# Substitutions in a minibinder against heat shock protein family B member 2

The target is heat shock protein family B (small) member 2.

Target sequence: PSALRPPSWRDRGASELRLSEGKFQAFLDVSHFTPDEVTVRTVDNLLEVSARHPQRLDRHGFVSREFCRTYVLPADVDPWRVRAALSHDGILNLEAPR

Starting binder: QKKKKFNFDLLSKELKDYIALFLLKLAKKGKANPEGSFSKEMDDDEISVTVNLAFGGKSYSAKVTASSSDKPEDIIDALKKALQ

Modelled complex:
Amino acid sequence: PSALRPPSWRDRGASELRLSEGKFQAFLDVSHFTPDEVTVRTVDNLLEVSARHPQRLDRHGFVSREFCRTYVLPADVDPWRVRAALSHDGILNLEAPR
Amino acid sequence: QKKKKFNFDLLSKELKDYIALFLLKLAKKGKANPEGSFSKEMDDDEISVTVNLAFGGKSYSAKVTASSSDKPEDIIDALKKALQ
């Protein structure tokens, strides 16, 4: 798991996109959401991660949240070969061969 | 105010459509690694929406705070202005 964990970007609350010669990779903090609240889908060459939760109490009050991040897949990535894995610490790992 | 029912789903659809169209235009122009996101958070009367766009090694961000009585299209228009 350490090879897929970008250390500094999580501390700043951001997502990270990594493109290498053989791989498309993205890492996304979805720790505000339970696994059943996160959806990953592709539409043509768009990779979309959506997450939403209804109002519930947290340290910021009684709030509802929605998050959506969209990546444009490189032309050499087959959208059907994109894999998603959610780690126990709430990081969504997206990857596909190029 | 007529109703305090905010159309949360319409706002989400409009944001998704705006971001997707924007990213596809950038990709068609050959811009490297376009990506975009929105986040929104709502309590009883306040909604906060943030949009982030990134391409070509640059990033852009806009945030709008509005009340539940504001129309989704006005929130979108404010975000579009802030991102120009």

All structures and binding effects are computed predictions, not measurements.

## Round 1: phenylalanine 8 to leucine, lysine 40 to isoleucine

The binder's Phe8, in its first helix, contacts target Arg52 and Glu66. Its Lys40, in the first strand, forms a salt bridge and backbone hydrogen bond with Glu66. With both substitutions, the binder is predicted to bind better, and the variant becomes the parent sequence. Leu8 retains Arg52, while Ile40 loses the salt bridge but still lies against Glu66, backbone bond intact. Isoleucine's preference for strands may help, though neither substitution is isolated.

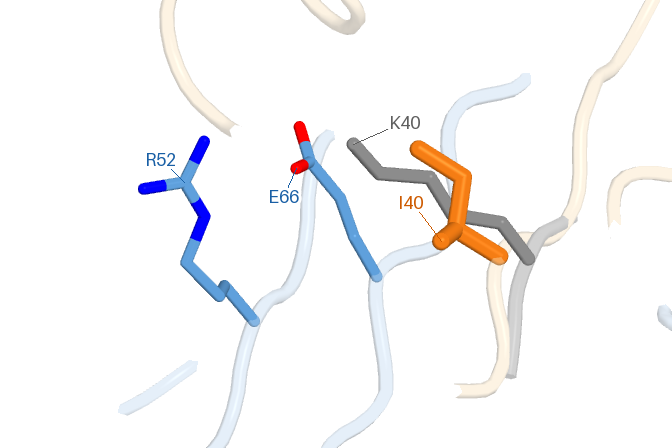
Lysine 40 to isoleucine near target Arg52 and Glu66, with the old side chain gray, the new one orange and target residues blue. Each close-up shows one of several predicted models, with close polar atoms joined by dashes; the text goes by what most predictions agree on, which may be fewer bonds.

## Round 2: leucine 23 to valine, glycine 36 to glutamate, aspartate 44 to asparagine

On the binder, helical Leu23 contacts target Thr70 and Val72, strand residue Gly36 pairs with Thr70's backbone, and loop residue Asp44 hydrogen-bonds to Gln55. The mutant should bind less avidly than the parent sequence, which stays. Glu36 remains paired, but Val23 no longer reaches Thr70 and Asn44 loses its hydrogen bond; either loss could contribute.

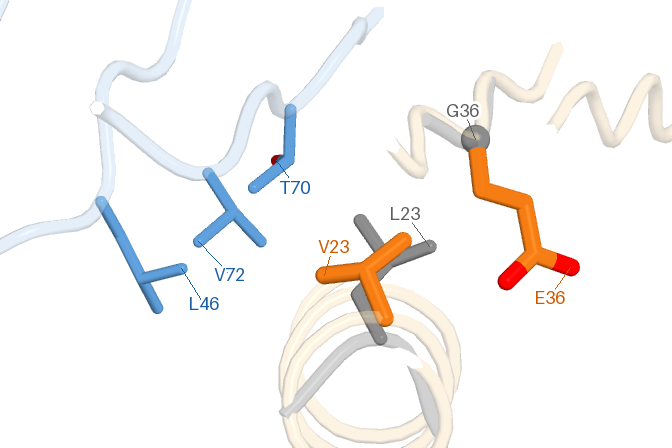
Leucine 23 to valine and glycine 36 to glutamate, with target Leu46, Thr70 and Val72.

## Round 3: lysine 16 to aspartate, serine 37 to proline

The binder's helical Lys16 meets target Glu48 and Cys68, and its strand residue Ser37 meets Phe67 and Arg69. Of the two, the parent sequence is by far the better predicted binder. The variant cannot be placed reliably on the target. Proline probably disrupts the strand, and aspartate may repel Glu48.

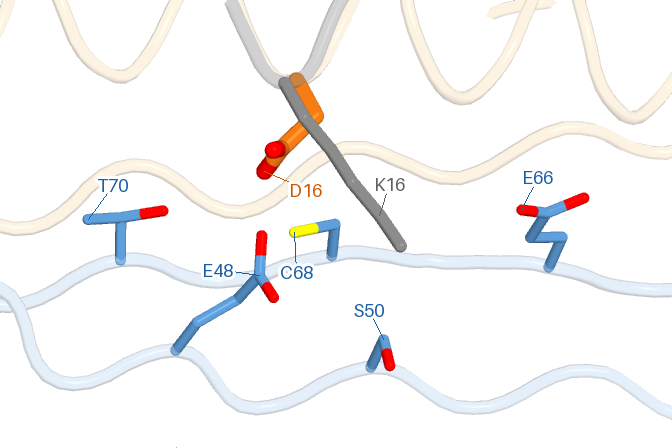
Lysine 16 to aspartate, with target Glu48, Glu66 and Cys68.

## Round 4: leucine 23 to glutamate, serine 37 to glutamate

Binder Leu23 rests against target Thr70 and Val72, and binder Ser37 against Phe67 and Arg69. If both became glutamate, binding would probably be compromised, so the parent sequence stands. Glu23 hydrogen-bonds to Thr70 and Glu37 forms a salt bridge with Arg69, but these gains may not repay placing a charge beside nonpolar Val72.

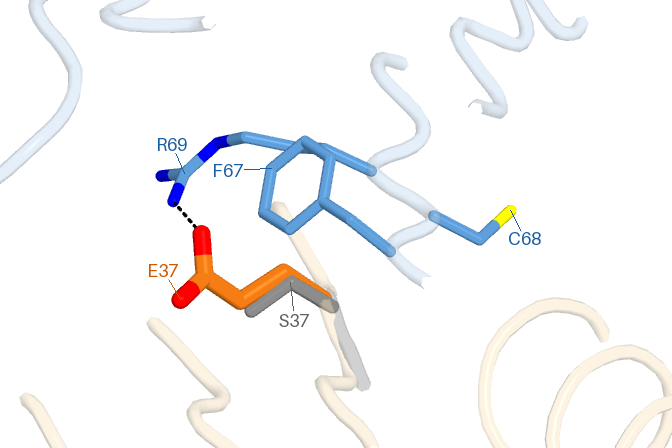
Serine 37 to glutamate, with target Phe67 and Arg69.

## Round 5: leucine 24 to isoleucine, asparagine 33 to valine, serine 39 to tyrosine

The binder's helical Leu24 contacts target Leu46, its loop residue Asn33 contacts Leu17 and Leu19, and its strand residue Ser39 grazes Glu66 and Phe67. With these substitutions, it is expected to bind equally well, and the parent sequence stays. Ile24 retains Leu46, Val33 adds Pro74, and Tyr39 reaches Arg12, Arg65 and Phe67. The extra contacts bring no evident benefit.

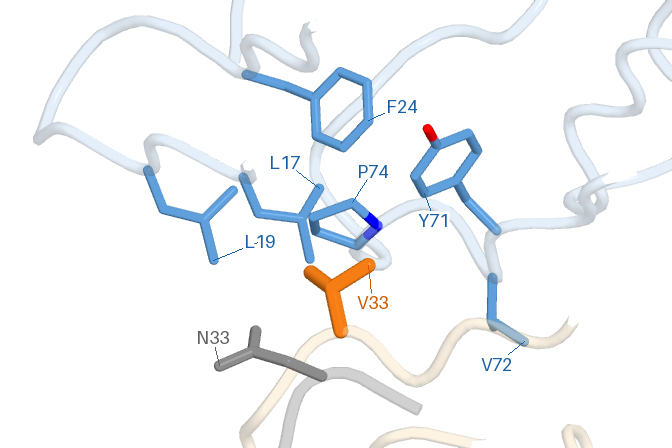
Asparagine 33 to valine, with target Leu17, Leu19 and Pro74.

## Round 6: serine 39 to leucine, methionine 42 to isoleucine, alanine 54 to glutamate

Binder Ser39 skims the target, Met42 in the same strand pairs with target Ser64's backbone, and Ala54 in the second strand has no lasting contact. The mutant should bind more avidly than the parent sequence and replaces it. Leu39 and Ile42 behave like their predecessors, while Glu54 forms a salt bridge with target Arg69. That charge pairing is a plausible cause, alongside a possibly steadier strand.

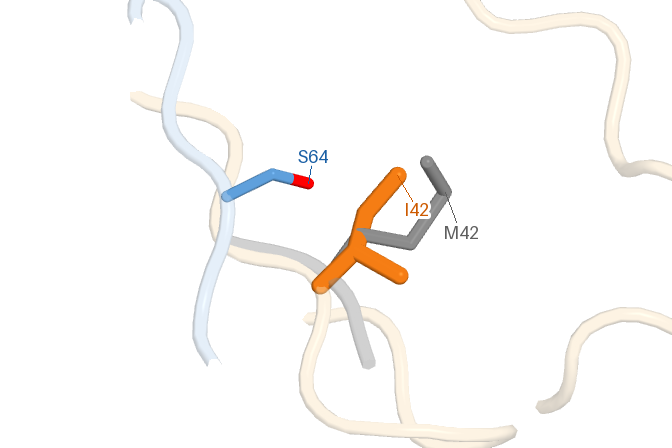
Methionine 42 to isoleucine, with target Ser64.

## Round 7: leucine 24 to tyrosine, asparagine 33 to tyrosine

Binder Leu24 touches target Leu46, and binder Asn33 touches Leu17 and Leu19. Neither the variant nor the parent sequence is the better predicted binder, so nothing is carried forward. Tyr24 and Tyr33 add hydrogen bonds to target Asp44 and Arg98, respectively. Binder Pro34 loses its backbone bond to target Val72, perhaps cancelling the gains.

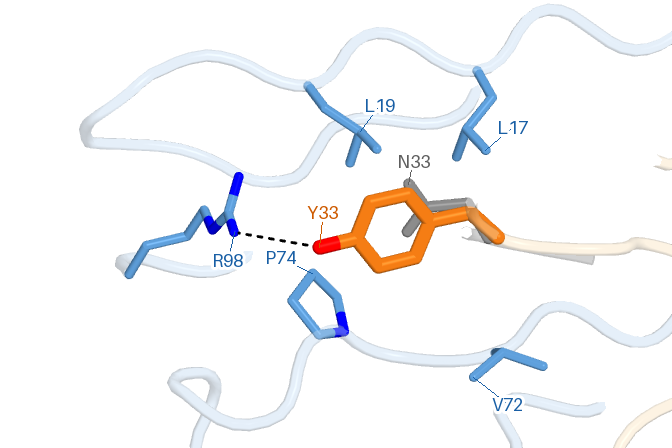
Asparagine 33 to tyrosine, with target Leu17, Leu19, Pro74 and Arg98.

## Round 8: asparagine 33 to isoleucine, glycine 36 to leucine

Binder Asn33 sits against target Leu17 and Leu19, while binder Gly36 pairs with Thr70. If both were replaced, binding would probably be severely compromised; the parent sequence remains. Ile33 shifts from Leu17 toward Val72 and Pro74, Leu36 stays paired, and binder Glu54 loses its salt bridge. Since position 33 accepts valine and tyrosine, crowding at 36 is the likelier explanation.

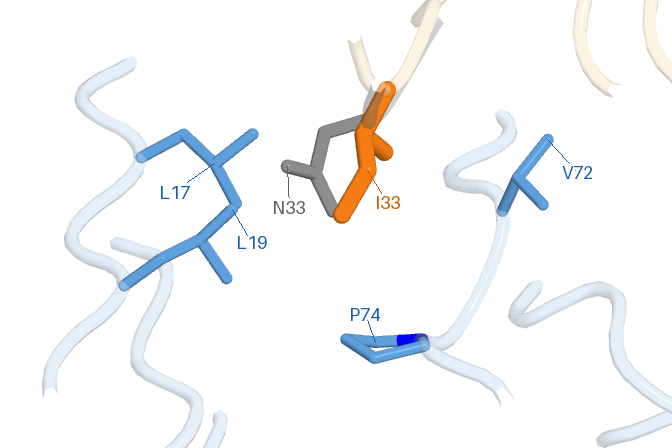
Asparagine 33 to isoleucine, with target Leu17, Leu19, Val72 and Pro74.

## Round 9: isoleucine 19 to asparagine, isoleucine 42 to asparagine

The binder's helical Ile19 only brushes target Thr70, and its Ile42 pairs with Ser64. With asparagine at both, it is predicted to bind worse, and the parent sequence stays. Those contacts persist, but binder Leu8, Lys16 and Phe38 lose packing against the target. The isoleucines may support the binder's own fold.

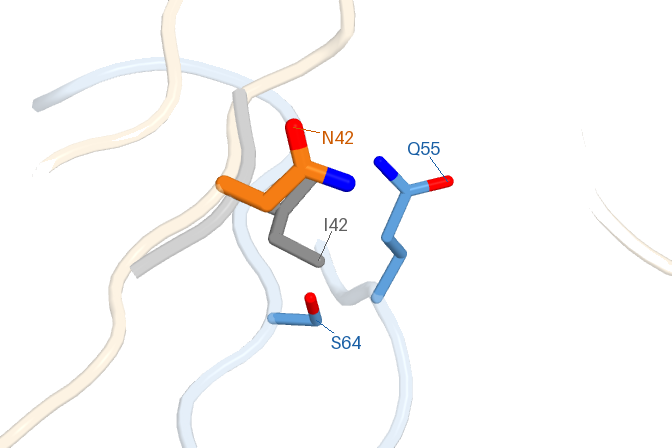
Isoleucine 42 to asparagine, with target Gln55 and Ser64.

## Round 10: aspartate 9 to asparagine, leucine 23 to isoleucine

In the binder's helix, Asp9 forms a salt bridge with target Arg52, and Leu23 contacts Thr70. The mutant should bind much as the parent sequence does, and is not adopted. Asn9 hydrogen-bonds to Arg52, and Ile23 adds Leu46 and Val72. Both apparently preserve enough of the original chemistry.

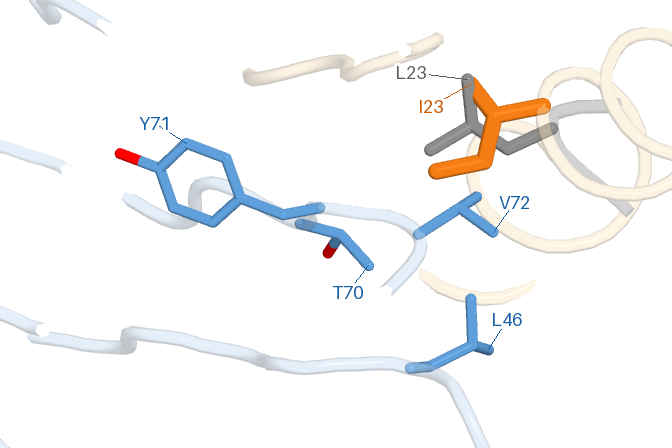
Leucine 23 to isoleucine, with target Leu46, Thr70 and Val72.

## Round 11: glycine 36 to phenylalanine, phenylalanine 38 to methionine, aspartate 44 to leucine

Binder Gly36 pairs with target Thr70, Phe38 pairs with Cys68 and lies against it and Glu66, and Asp44 grazes Phe62. The better predicted binder is the parent sequence. Phe36 and Met38 retain their predecessors' contacts, while Leu44 makes no lasting one. The contacts explain little, although bulk at 36 is again suspect.

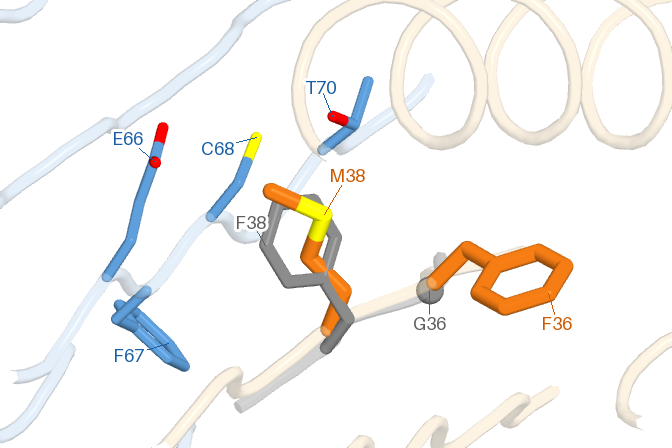
Phenylalanine 38 to methionine and glycine 36 to phenylalanine, with target Glu66, Cys68 and Thr70.

## Round 12: serine 37 to glutamine, glutamate 41 to isoleucine

In the binder's first strand, Ser37 hydrogen-bonds to target Arg69, and Glu41 forms a salt bridge with Arg65. If both were substituted, binding would probably be unaffected, so the parent sequence stays. Gln37 keeps the hydrogen bond, and Ile41 trades Arg65 for Val63, suggesting that this salt bridge is dispensable.

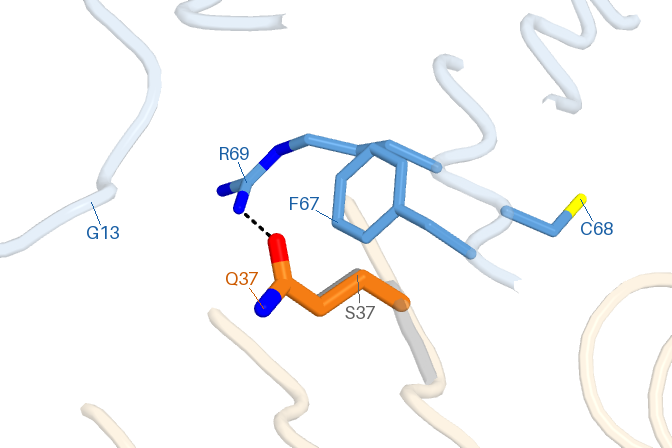
Serine 37 to glutamine, with target Phe67 and Arg69.

## Round 13: alanine 20 to valine, leucine 23 to isoleucine

The binder's helical Ala20 scarcely reaches target Leu46, and its Leu23 contacts Thr70. With these substitutions, it is expected to bind equally well; the parent sequence is kept. Val20 meets Leu46 and Ile23 adds Val72, so this nonpolar patch seems to accept extra packing without rewarding it.

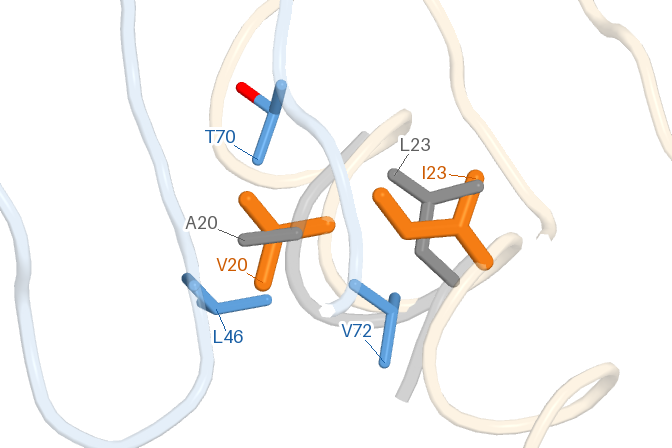
Leucine 23 to isoleucine and alanine 20 to valine, with target Leu46, Thr70 and Val72.

## Round 14: proline 34 to phenylalanine, glycine 36 to glutamate

The binder's loop residue Pro34 rests on target Val72 and bonds to its backbone, while binder Gly36 pairs with Thr70. The mutant should bind far less avidly than the parent sequence, which stands. Phe34 touches Val72 without the backbone bond, Glu36 stays paired, and binder Glu54 loses its salt bridge. Proline's rigidity may help align the strand.

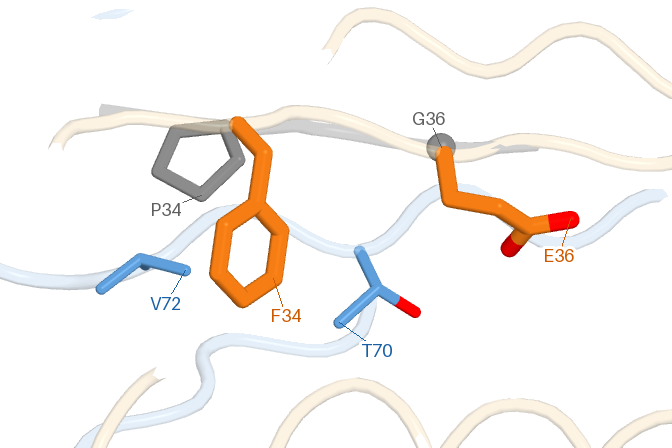
Proline 34 to phenylalanine and glycine 36 to glutamate, with target Thr70 and Val72.

## Round 15: leucine 39 to lysine, glutamate 41 to aspartate

Binder Leu39 grazes target Glu66 and Phe67, and binder Glu41 lies along Arg65 in a salt bridge. Of the two sequences, the parent is the better predicted binder. Lys39 makes little contact, and Asp41 keeps the bridge without the packing. Aspartate suits strands poorly, and lysine may be repelled by nearby target arginines.

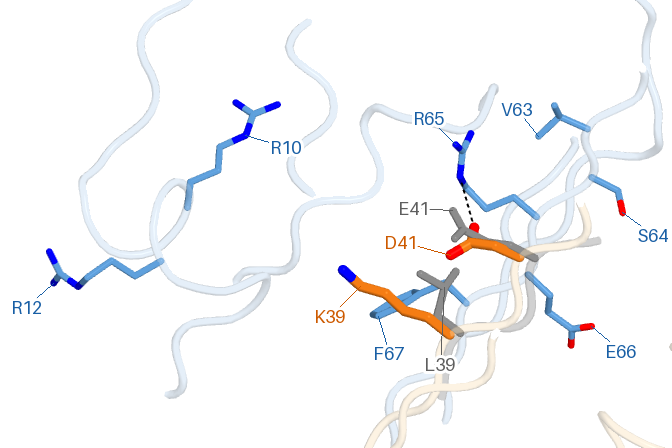
Glutamate 41 to aspartate and leucine 39 to lysine, with target Arg10, Arg12 and Arg65.

## Round 16: proline 34 to glutamate, phenylalanine 38 to valine, isoleucine 40 to leucine

Binder Pro34 contacts target Val72, Phe38 covers Glu66 and Cys68, and Ile40 contacts Glu66. If all were replaced, binding would probably be greatly compromised, so the parent sequence remains. Their backbone bonds survive, but Val38 and Leu40 lose their packing, and binder Glu54 its salt bridge. Strand pairing alone appears insufficient.

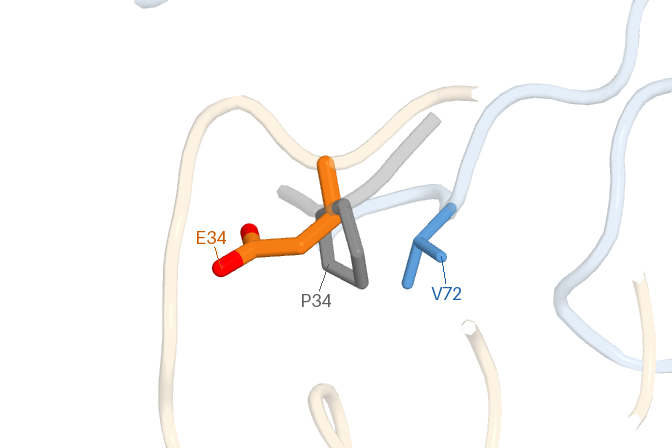
Proline 34 to glutamate, with target Val72.

## Round 17: aspartate 9 to alanine, serine 37 to alanine, glutamate 54 to aspartate

Binder Asp9 forms a salt bridge with target Arg52, while binder Ser37 and Glu54 both engage Arg69. With these substitutions, predicted binding is about the same, and the parent sequence stays. Ala9 loses its bridge and Ala37 its hydrogen bond, both apparently expendable. Asp54 preserves the charge pairing with Arg69.

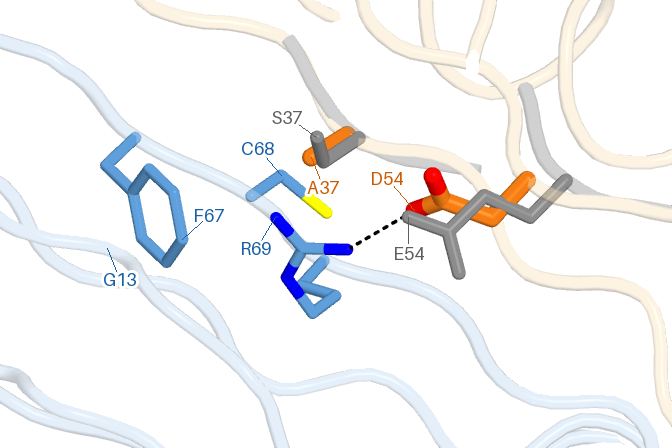
Serine 37 to alanine and glutamate 54 to aspartate, with target Phe67 and Arg69.

## Round 18: asparagine 33 to glutamine, glutamate 41 to alanine, aspartate 43 to glutamate

Binder Asn33 contacts target Leu17 and Leu19, Glu41 pairs its charge with Arg65, and strand residue Asp43 touches Val63. The mutant should bind much as the parent sequence does, and is not adopted. Gln33 and Glu43 keep their contacts, while Ala41 loses the salt bridge, which again seems unnecessary.

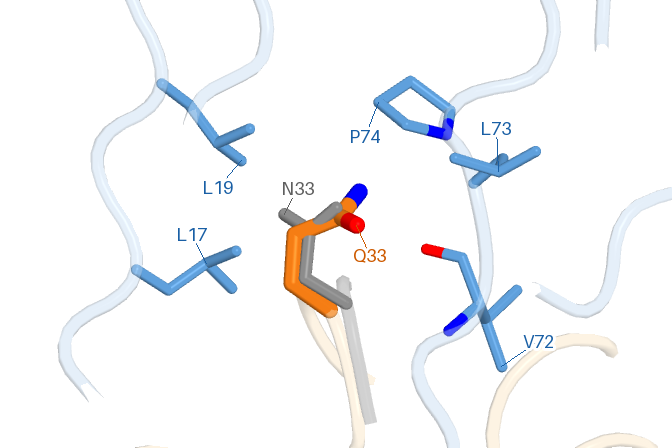
Asparagine 33 to glutamine, with target Leu17 and Leu19.

## Final design and target preferences

The best design carries the substitutions of rounds 1 and 6: Leu8, Leu39, Ile40, Ile42 and Glu54. It is predicted to bind far better than the starting binder, with a confidently modelled interface.

Final binder: QKKKKFNLDLLSKELKDYIALFLLKLAKKGKANPEGSFLIEIDDDEISVTVNLEFGGKSYSAKVTASSSDKPEDIIDALKKALQ

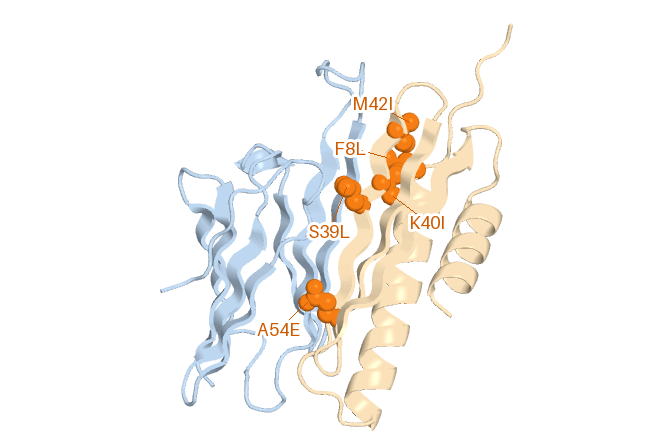
The final complex, with the target pale blue, the binder pale orange and side chains differing from the start as orange spheres.

The predictions favor a binder whose residues 34 to 42 pair backbone to backbone with the target strand running from Ser64 to Val72. Although no substitution is tested alone, they point to proline at binder position 34, glycine at 36, a large nonpolar side chain at 38, and strand-favoring isoleucine at 40 and 42. An acidic residue at 54 complements target Arg69. In the binder's helix, they favor Lys16 near target Glu48 and leucine or isoleucine at 23 against target Thr70.

Binder positions 9, 24, 33, 37 and 41 accept several side chains, and extra contacts there bring no clear predicted gain. The changes to avoid, each seen only alongside others, are replacing Pro34 or Gly36, shrinking Phe38, placing proline or aspartate in the middle of the pairing strand, putting an acid at 16 or 23, and making 19 and 42 polar.